The target is the UPF0235 protein E6G90_06075 from an Alphaproteobacteria bacterium.

Target sequence: MPDHPLTLTGDGLRVAVRLAPQAKFDRLLGTAVAADGGRALKVSVTAPARGGRANEALLQLLARAWHLPRRNLSIVAGAASRNKTVRVTGDPGQLIAKLSAEIASLPGL

Starting antibody Fv, numbered sequentially along each chain: VH: QVQLVQSGAEVKKPGASVKVSCKVSGYNFTDLVMHWVRQAPGKGLEWMGGFFIEVSTGIYAQKFQGRVTMTEDTSTDTAYMELSSLRSEDTAVYYCATGNLNHFLLRWFGPWGQGTLVTVSS VL: QSVVTQPPSVSAAPGQKVTISCSGSSSTIGGRYVSWYQQLPGTAPKLLIYDNNKRPSGIPDRFSGSKSGTSATLGITGLQTGDEADYYCGTVDSIRKEAVFGGGTKLTVL

In silico complex, binder last:
Amino acid sequence: MPDHPLTLTGDGLRVAVRLAPQAKFDRLLGTAVAADGGRALKVSVTAPARGGRANEALLQLLARAWHLPRRNLSIVAGAASRNKTVRVTGDPGQLIAKLSAEIASLPGL
Amino acid sequence: QVQLVQSGAEVKKPGASVKVSCKVSGYNFTDLVMHWVRQAPGKGLEWMGGFFIEVSTGIYAQKFQGRVTMTEDTSTDTAYMELSSLRSEDTAVYYCATGNLNHFLLRWFGPWGQGTLVTVSS
Amino acid sequence: QSVVTQPPSVSAAPGQKVTISCSGSSSTIGGRYVSWYQQLPGTAPKLLIYDNNKRPSGIPDRFSGSKSGTSATLGITGLQTGDEADYYCGTVDSIRKEAVFGGGTKLTVL
Repeated sequence: MPDHPLTLTGDGLRVAVRLAPQAKFDRLLGTAVAADGGRALKVSVTAPARGGRANEALLQLLARAWHLPRRNLSIVAGAASRNKTVRVTGDPGQLIAKLSAEIASLPGL
Repeated sequence: QVQLVQSGAEVKKPGASVKVSCKVSGYNFTDLVMHWVRQAPGKGLEWMGGFFIEVSTGIYAQKFQGRVTMTEDTSTDTAYMELSSLRSEDTAVYYCATGNLNHFLLRWFGPWGQGTLVTVSS
Repeated sequence: QSVVTQPPSVSAAPGQKVTISCSGSSSTIGGRYVSWYQQLPGTAPKLLIYDNNKRPSGIPDRFSGSKSGTSATLGITGLQTGDEADYYCGTVDSIRKEAVFGGGTKLTVL
């Protein structure tokens, strides 16, 4: 299992995310070990967990943080769960290099 | 057992380029992120950049952006670092050091090569 | 000058304990993982500690790491003459998104 939340794909990468809705801040918090031994990016959003609002807040926050077009991000698993998979489309090499550096600079938990 | 074996010492004139090699054995080469770190005589360690072998993509420390190029040859399991426009302050031992895709790029460094001394003098 | 600082040297007798400090800021050590490296004379660095306090296989438990606030500490107990080396801390500069090392500490075992 990787010690990071990123998986290369043919059209970009996937990010494992643990979302905390109705939090005090919109913020990327760091990484944590999931129950299956994998790693997830912990993210908080102020938006409530209903009507897809927390999911949209998550994708907007990631797009801003990573300077990526919002349309290149989507939730491909776990839409109704706090444990989500986010698809990021683009050049896989550029994405893994960029996002690895961004996530490596976050606090460890 | 992972081993990293680097090319031999080099002497260069200012303005030249140098290309240091790092051959990997005992591990799946394409699973690696290869870091390059240098150490000037009597000085500390300085990270130069890291290269994702699987996708042939590197990130470079800002200090070296524009002068450093990292590459690989998967047929020989060898990583390369080329530093151009050499100056006397580039005299250092150059190390390759591994991470892999299962570890964060910038978090910690596993096995290291033995080092390659590059001397830049007129 | 390194943005992460270490004392230039420390010394102690065989069998004693020594600590080596690594001082940074909120953008380096504060909230980031710290690693430690041993460099024996004439050799490449070797990983001693990762993720603040974890030891790779083969590193004896007389080497320990800790972190508090914007500082990290390497502890070495039961000093041996073979521990005489340079020691470096490493972390991430979160502003530049780059790996950074402390300036190094020479340990002398007297």

Every structure here, and every gain, loss or lack of change, is computed rather than measured.

## Variant 1: VH 52

VH F52->Y makes the modelled interaction much weaker. In the starting design, this CDR-H2 phenylalanine rests against I96 and A97 on a target helix. With tyrosine, no reliable binding pose emerges. The only addition is a hydroxyl, which may lack room or a hydrogen-bond partner on this nonpolar patch. The starting design remains the current lead.

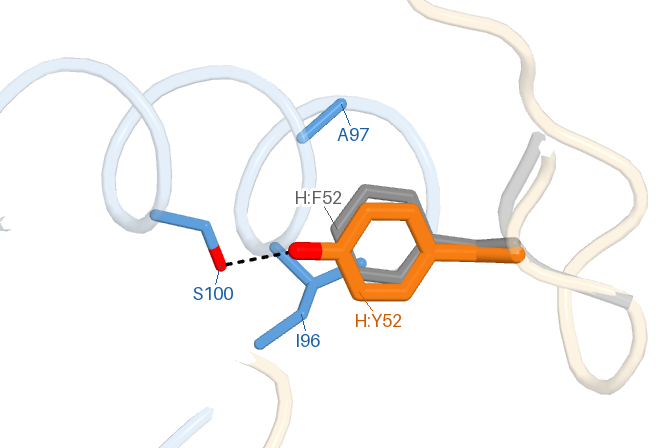
VH F52->Y near target I96, A97 and S100, with the old side chain gray, the new one orange and target residues blue. Only one of the repeated predictions is pictured each time, with dashes for its possible hydrogen bonds; the text goes by what most predictions agree on, which may be fewer bonds.

## Variant 2: VH 54, 101 and 104

Together, VH E54->W, L101->N and F104->L strengthen the modelled interaction. In CDR-H2, glutamate only grazes target L8, whereas tryptophan packs against it, a natural match for a leucine. In CDR-H3, N101 keeps the backbone hydrogen bond to target H4. VH L104 still bonds through its backbone to target D3 and packs on H4, but gives up phenylalanine's packing with D3, T31, I103 and A104.

Better packing at L8 could outweigh those losses, though no single substitution can be credited. All three enter the current lead.

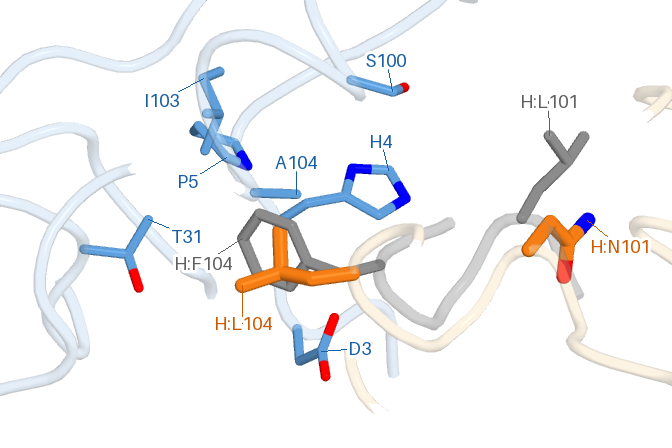
VH F104->L and L101->N, with target D3, H4, T31, I103 and A104 among the residues shown.

## Variant 3: VH 105

With VH L105->F, the modelled interaction gets stronger. Leucine at this CDR-H3 position touches target S100 and A101, and phenylalanine extends the contact to A104, a turn further along the helix. These small side chains probably leave a shallow surface that a flat ring covers well. F105 is carried forward.

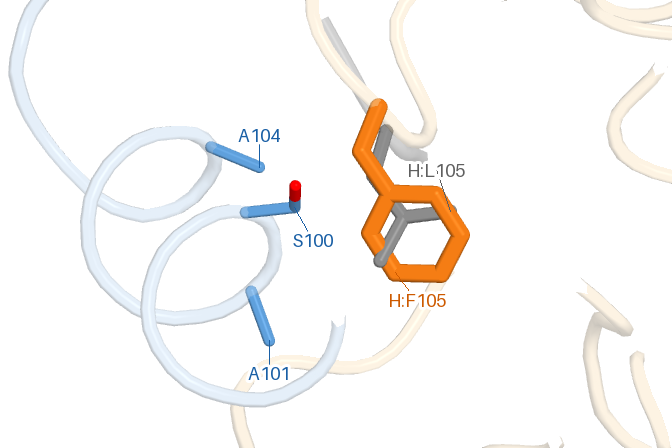
VH L105->F beside target S100, A101 and A104.

## Variant 4: VH 105, VL 92 and 94

Combining VH F105->V with VL V92->I and S94->P weakens the modelled interaction. The short valine reaches only target S100, losing A101 and A104. In CDR-L3, I92 adds target A104 to its contact with S105, while P94 scarcely meets the S105 that serine packed against. VL K97 also stops packing on target E102. Reduced coverage of the helix is a plausible cause, but the three effects cannot be separated. The current lead stays.

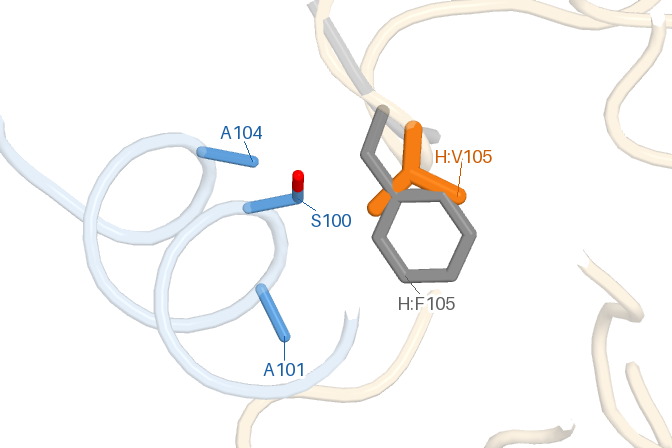
VH F105->V with target S100, A101 and A104.

## Variant 5: VH 105

VH F105->W gives a weaker modelled interaction. Tryptophan meets the same target residues as phenylalanine, S100, A101 and A104, so the contacts do not explain the loss. The larger ring system may simply fit less comfortably. Phenylalanine is kept.

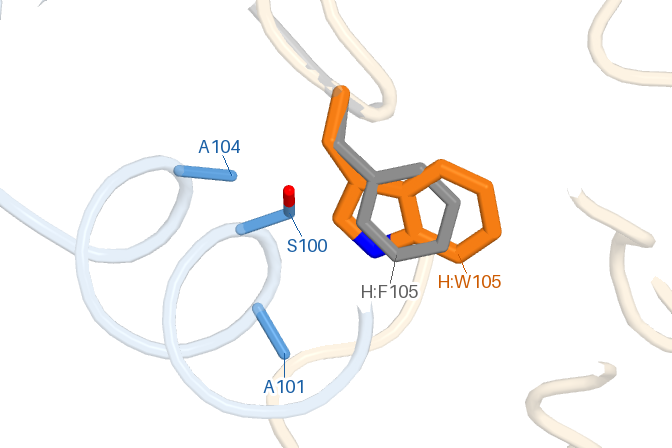
VH F105->W next to target S100, A101 and A104.

## Variant 6: VH 106 and VL 92

The modelled interaction weakens sharply with VH L106->D and VL V92->T. In the current lead, the CDR-H3 leucine lies against target A104 and the CDR-L3 valine against S105. The variant has no dependable pose. Both substitutions make nonpolar contacts polar, and burying aspartate's charge beside an alanine would probably be costly, although either change could be responsible. Neither is retained.

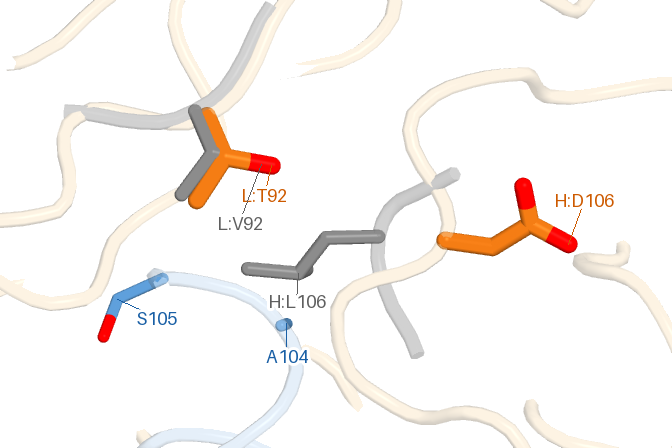
VL V92->T and VH L106->D, overlaid on the earlier design's pose near target A104 and S105.

## Variant 7: VL 92

On its own, VL V92->L leaves the modelled interaction weaker. Leucine keeps valine's contact with target S105 and also reaches A104, but VH F105 loses its own contact with A104. The longer side chain may crowd the ring, so a new contact need not be a net gain. Valine stays.

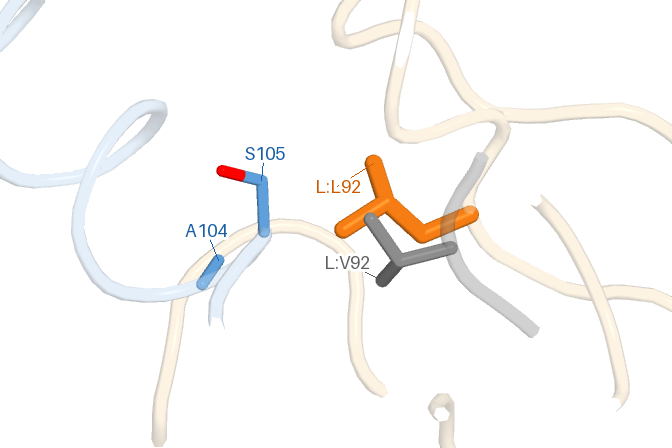
VL V92->L alongside target A104 and S105.

## Variant 8: VH 52 and VL 92

Pairing VH F52->M with VL V92->R makes the modelled interaction far weaker. The current lead sets F52 against target A97 and S100, and V92 against S105, but the variant cannot be placed with confidence. Methionine lacks the rigid ring, and arginine brings length and charge to a seemingly tight spot. Either could disrupt the fit, and both are dropped.

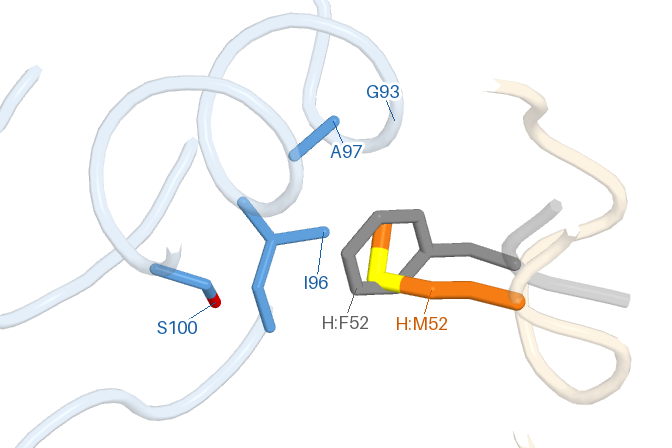
VH F52->M with target G93, I96, A97 and S100.

## Variant 9: VH 106

VH L106->I greatly weakens the modelled interaction. Leucine packs against target A104, while the isoleucine variant finds no convincing pose. The two residues are equally large and similarly hydrophobic, but isoleucine branches closer to the backbone. Shape therefore seems to matter here, either for the contact or for the conformation of CDR-H3. Leucine remains.

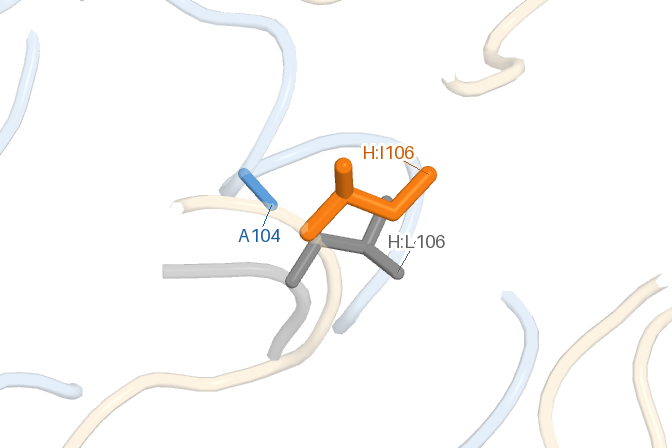
VH L106->I beside target A104.

## Variant 10: VH 57 and VL 31

A much weaker modelled interaction follows VH T57->L and VL G31->K. In CDR-H2, threonine sits against target G93, whereas leucine only brushes A97. Its neighbours rearrange: VH W54 gains target G93 and I96, but V55 loses L8 and I96, and F52 loses S100. In CDR-L1, K31 preserves the backbone hydrogen bond to target G108 and adds packing on P107.

The CDR-H2 shift may be the problem, though replacing a flexible glycine could also strain CDR-L1. The current lead is unchanged.

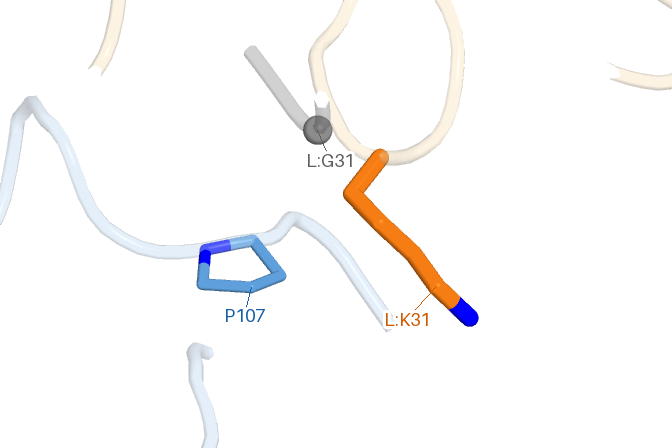
VL G31->K next to target P107.

## Variant 11: VL 32

With VL R32->Y, the modelled interaction becomes far weaker. This CDR-L1 arginine hydrogen-bonds to the backbone of target S105 and packs on P107. Tyrosine does neither, touching A104 instead. A helix ends with exposed carbonyl oxygens, which suit a positively charged hydrogen-bond donor, and losing that pairing probably explains the drop. Arginine is kept.

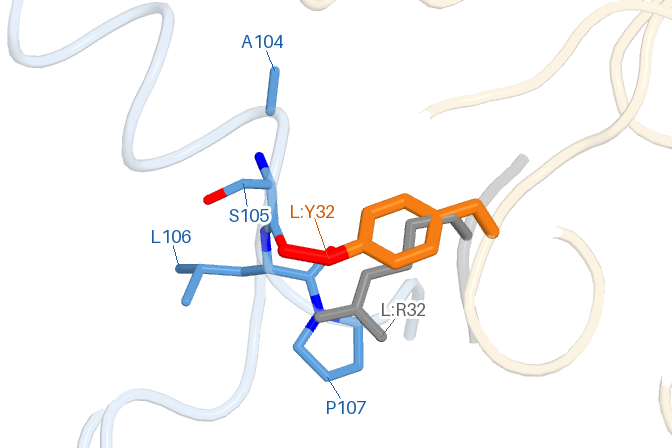
VL R32->Y with target A104, S105, L106 and P107.

## Variant 12: VH 104

VH L104->N weakens the modelled interaction. Leucine packs on target H4 and makes a backbone hydrogen bond to D3, while asparagine holds no stable contact. The backbone bonds from VH N101 to H4 and from N102 to D3 also disappear, as does a salt bridge between VH R107 and D3. CDR-H3 seems to loosen its hold on the target's N-terminal loop with nothing to compensate. Leucine stays in the current lead.

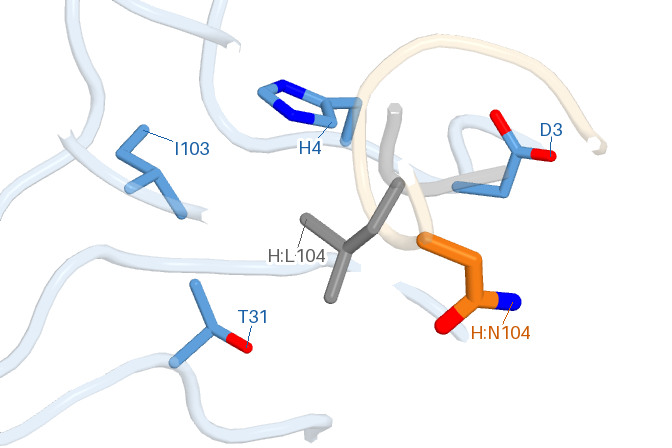
VH L104->N near target D3, H4, T31 and I103.

## Variant 13: VH 101 and 104

VH N101->R and L104->K together yield a stronger modelled interaction. R101 trades asparagine's backbone bond with target H4 for a salt bridge with D3. K104, like N104 before it, loses leucine's contacts and forms no lasting ones. Nearby, VH N102 gives up its backbone bond to D3 but packs on H4, and VH H103 gains a hydrogen bond to target R39. On the helix, VH T57 gains Q94, while V55 loses I96 and F105 loses A104.

The salt bridge may supply the compensation that the previous variant lacks, but neither substitution is tested alone. Both join the current lead.

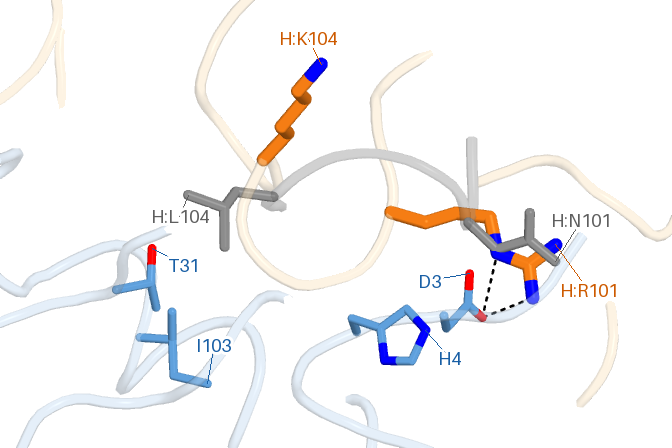
VH L104->K and N101->R with target D3, H4, T31 and I103.

## Variant 14: VL 33 and 94

The modelled interaction gets weaker with VL Y33->S and S94->G. The CDR-L1 tyrosine lies against target G108, a contact serine does not sustain, and G94 keeps little of serine's packing on S105. The VH contacts show mixed gains and losses. Both substitutions shrink side chains around the end of the helix, probably leaving it less well covered. Neither is adopted.

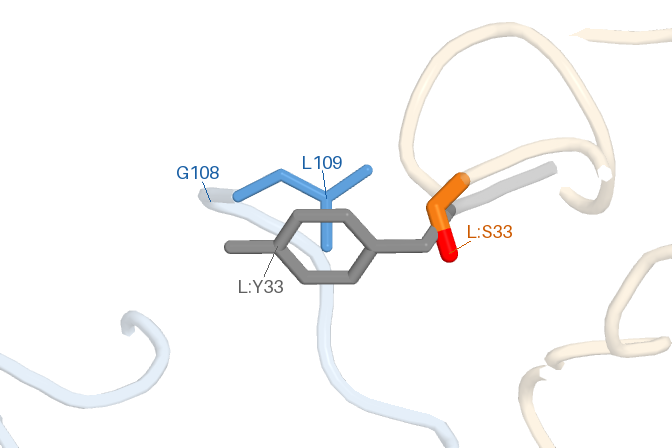
VL Y33->S near target G108 and L109.

## What the target wants

The best design is variant 13, whose modelled interaction is much stronger than the starting design's. It carries VH E54->W, L101->R, F104->K and L105->F, with VL unchanged.

Final sequence: VH: QVQLVQSGAEVKKPGASVKVSCKVSGYNFTDLVMHWVRQAPGKGLEWMGGFFIWVSTGIYAQKFQGRVTMTEDTSTDTAYMELSSLRSEDTAVYYCATGNRNHKFLRWFGPWGQGTLVTVSS VL: QSVVTQPPSVSAAPGQKVTISCSGSSSTIGGRYVSWYQQLPGTAPKLLIYDNNKRPSGIPDRFSGSKSGTSATLGITGLQTGDEADYYCGTVDSIRKEAVFGGGTKLTVL

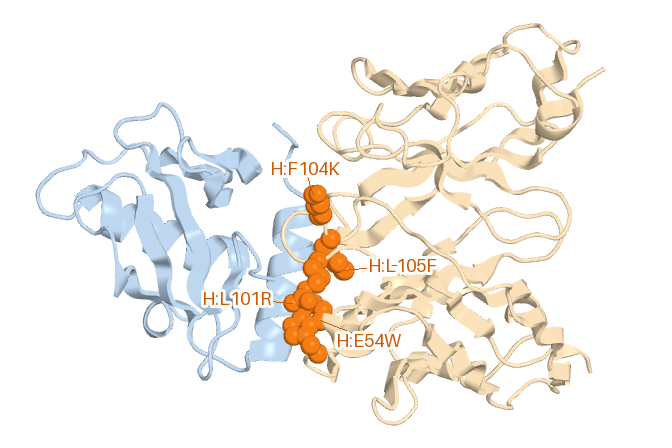
The final complex, with the target pale blue, the binder pale orange and side chains that differ from the start as orange spheres.

The predictions favor closely fitted nonpolar side chains along the target helix from G93 to S105. That means phenylalanine at VH 52 over I96, A97 and S100, phenylalanine at VH 105 over S100 and A101, and leucine at VH 106 against A104. Compact residues appear to suit VH 57 and VL 92.

Around this core, they favor matched polar partners: VL R32 for the target's S105 backbone, VL K97 for E102, and VH R101 for D3, the last supported only alongside VH K104. VH N102 and H103 hydrogen-bond to target H4, L6 and R39, while VL G31 and Y33 hold G108.

The substitutions to avoid are those that add polarity to the nonpolar core, crowd the helix, or remove contacts without replacing them. Even changes as modest as VH F52->Y and L106->I are predicted to weaken binding greatly.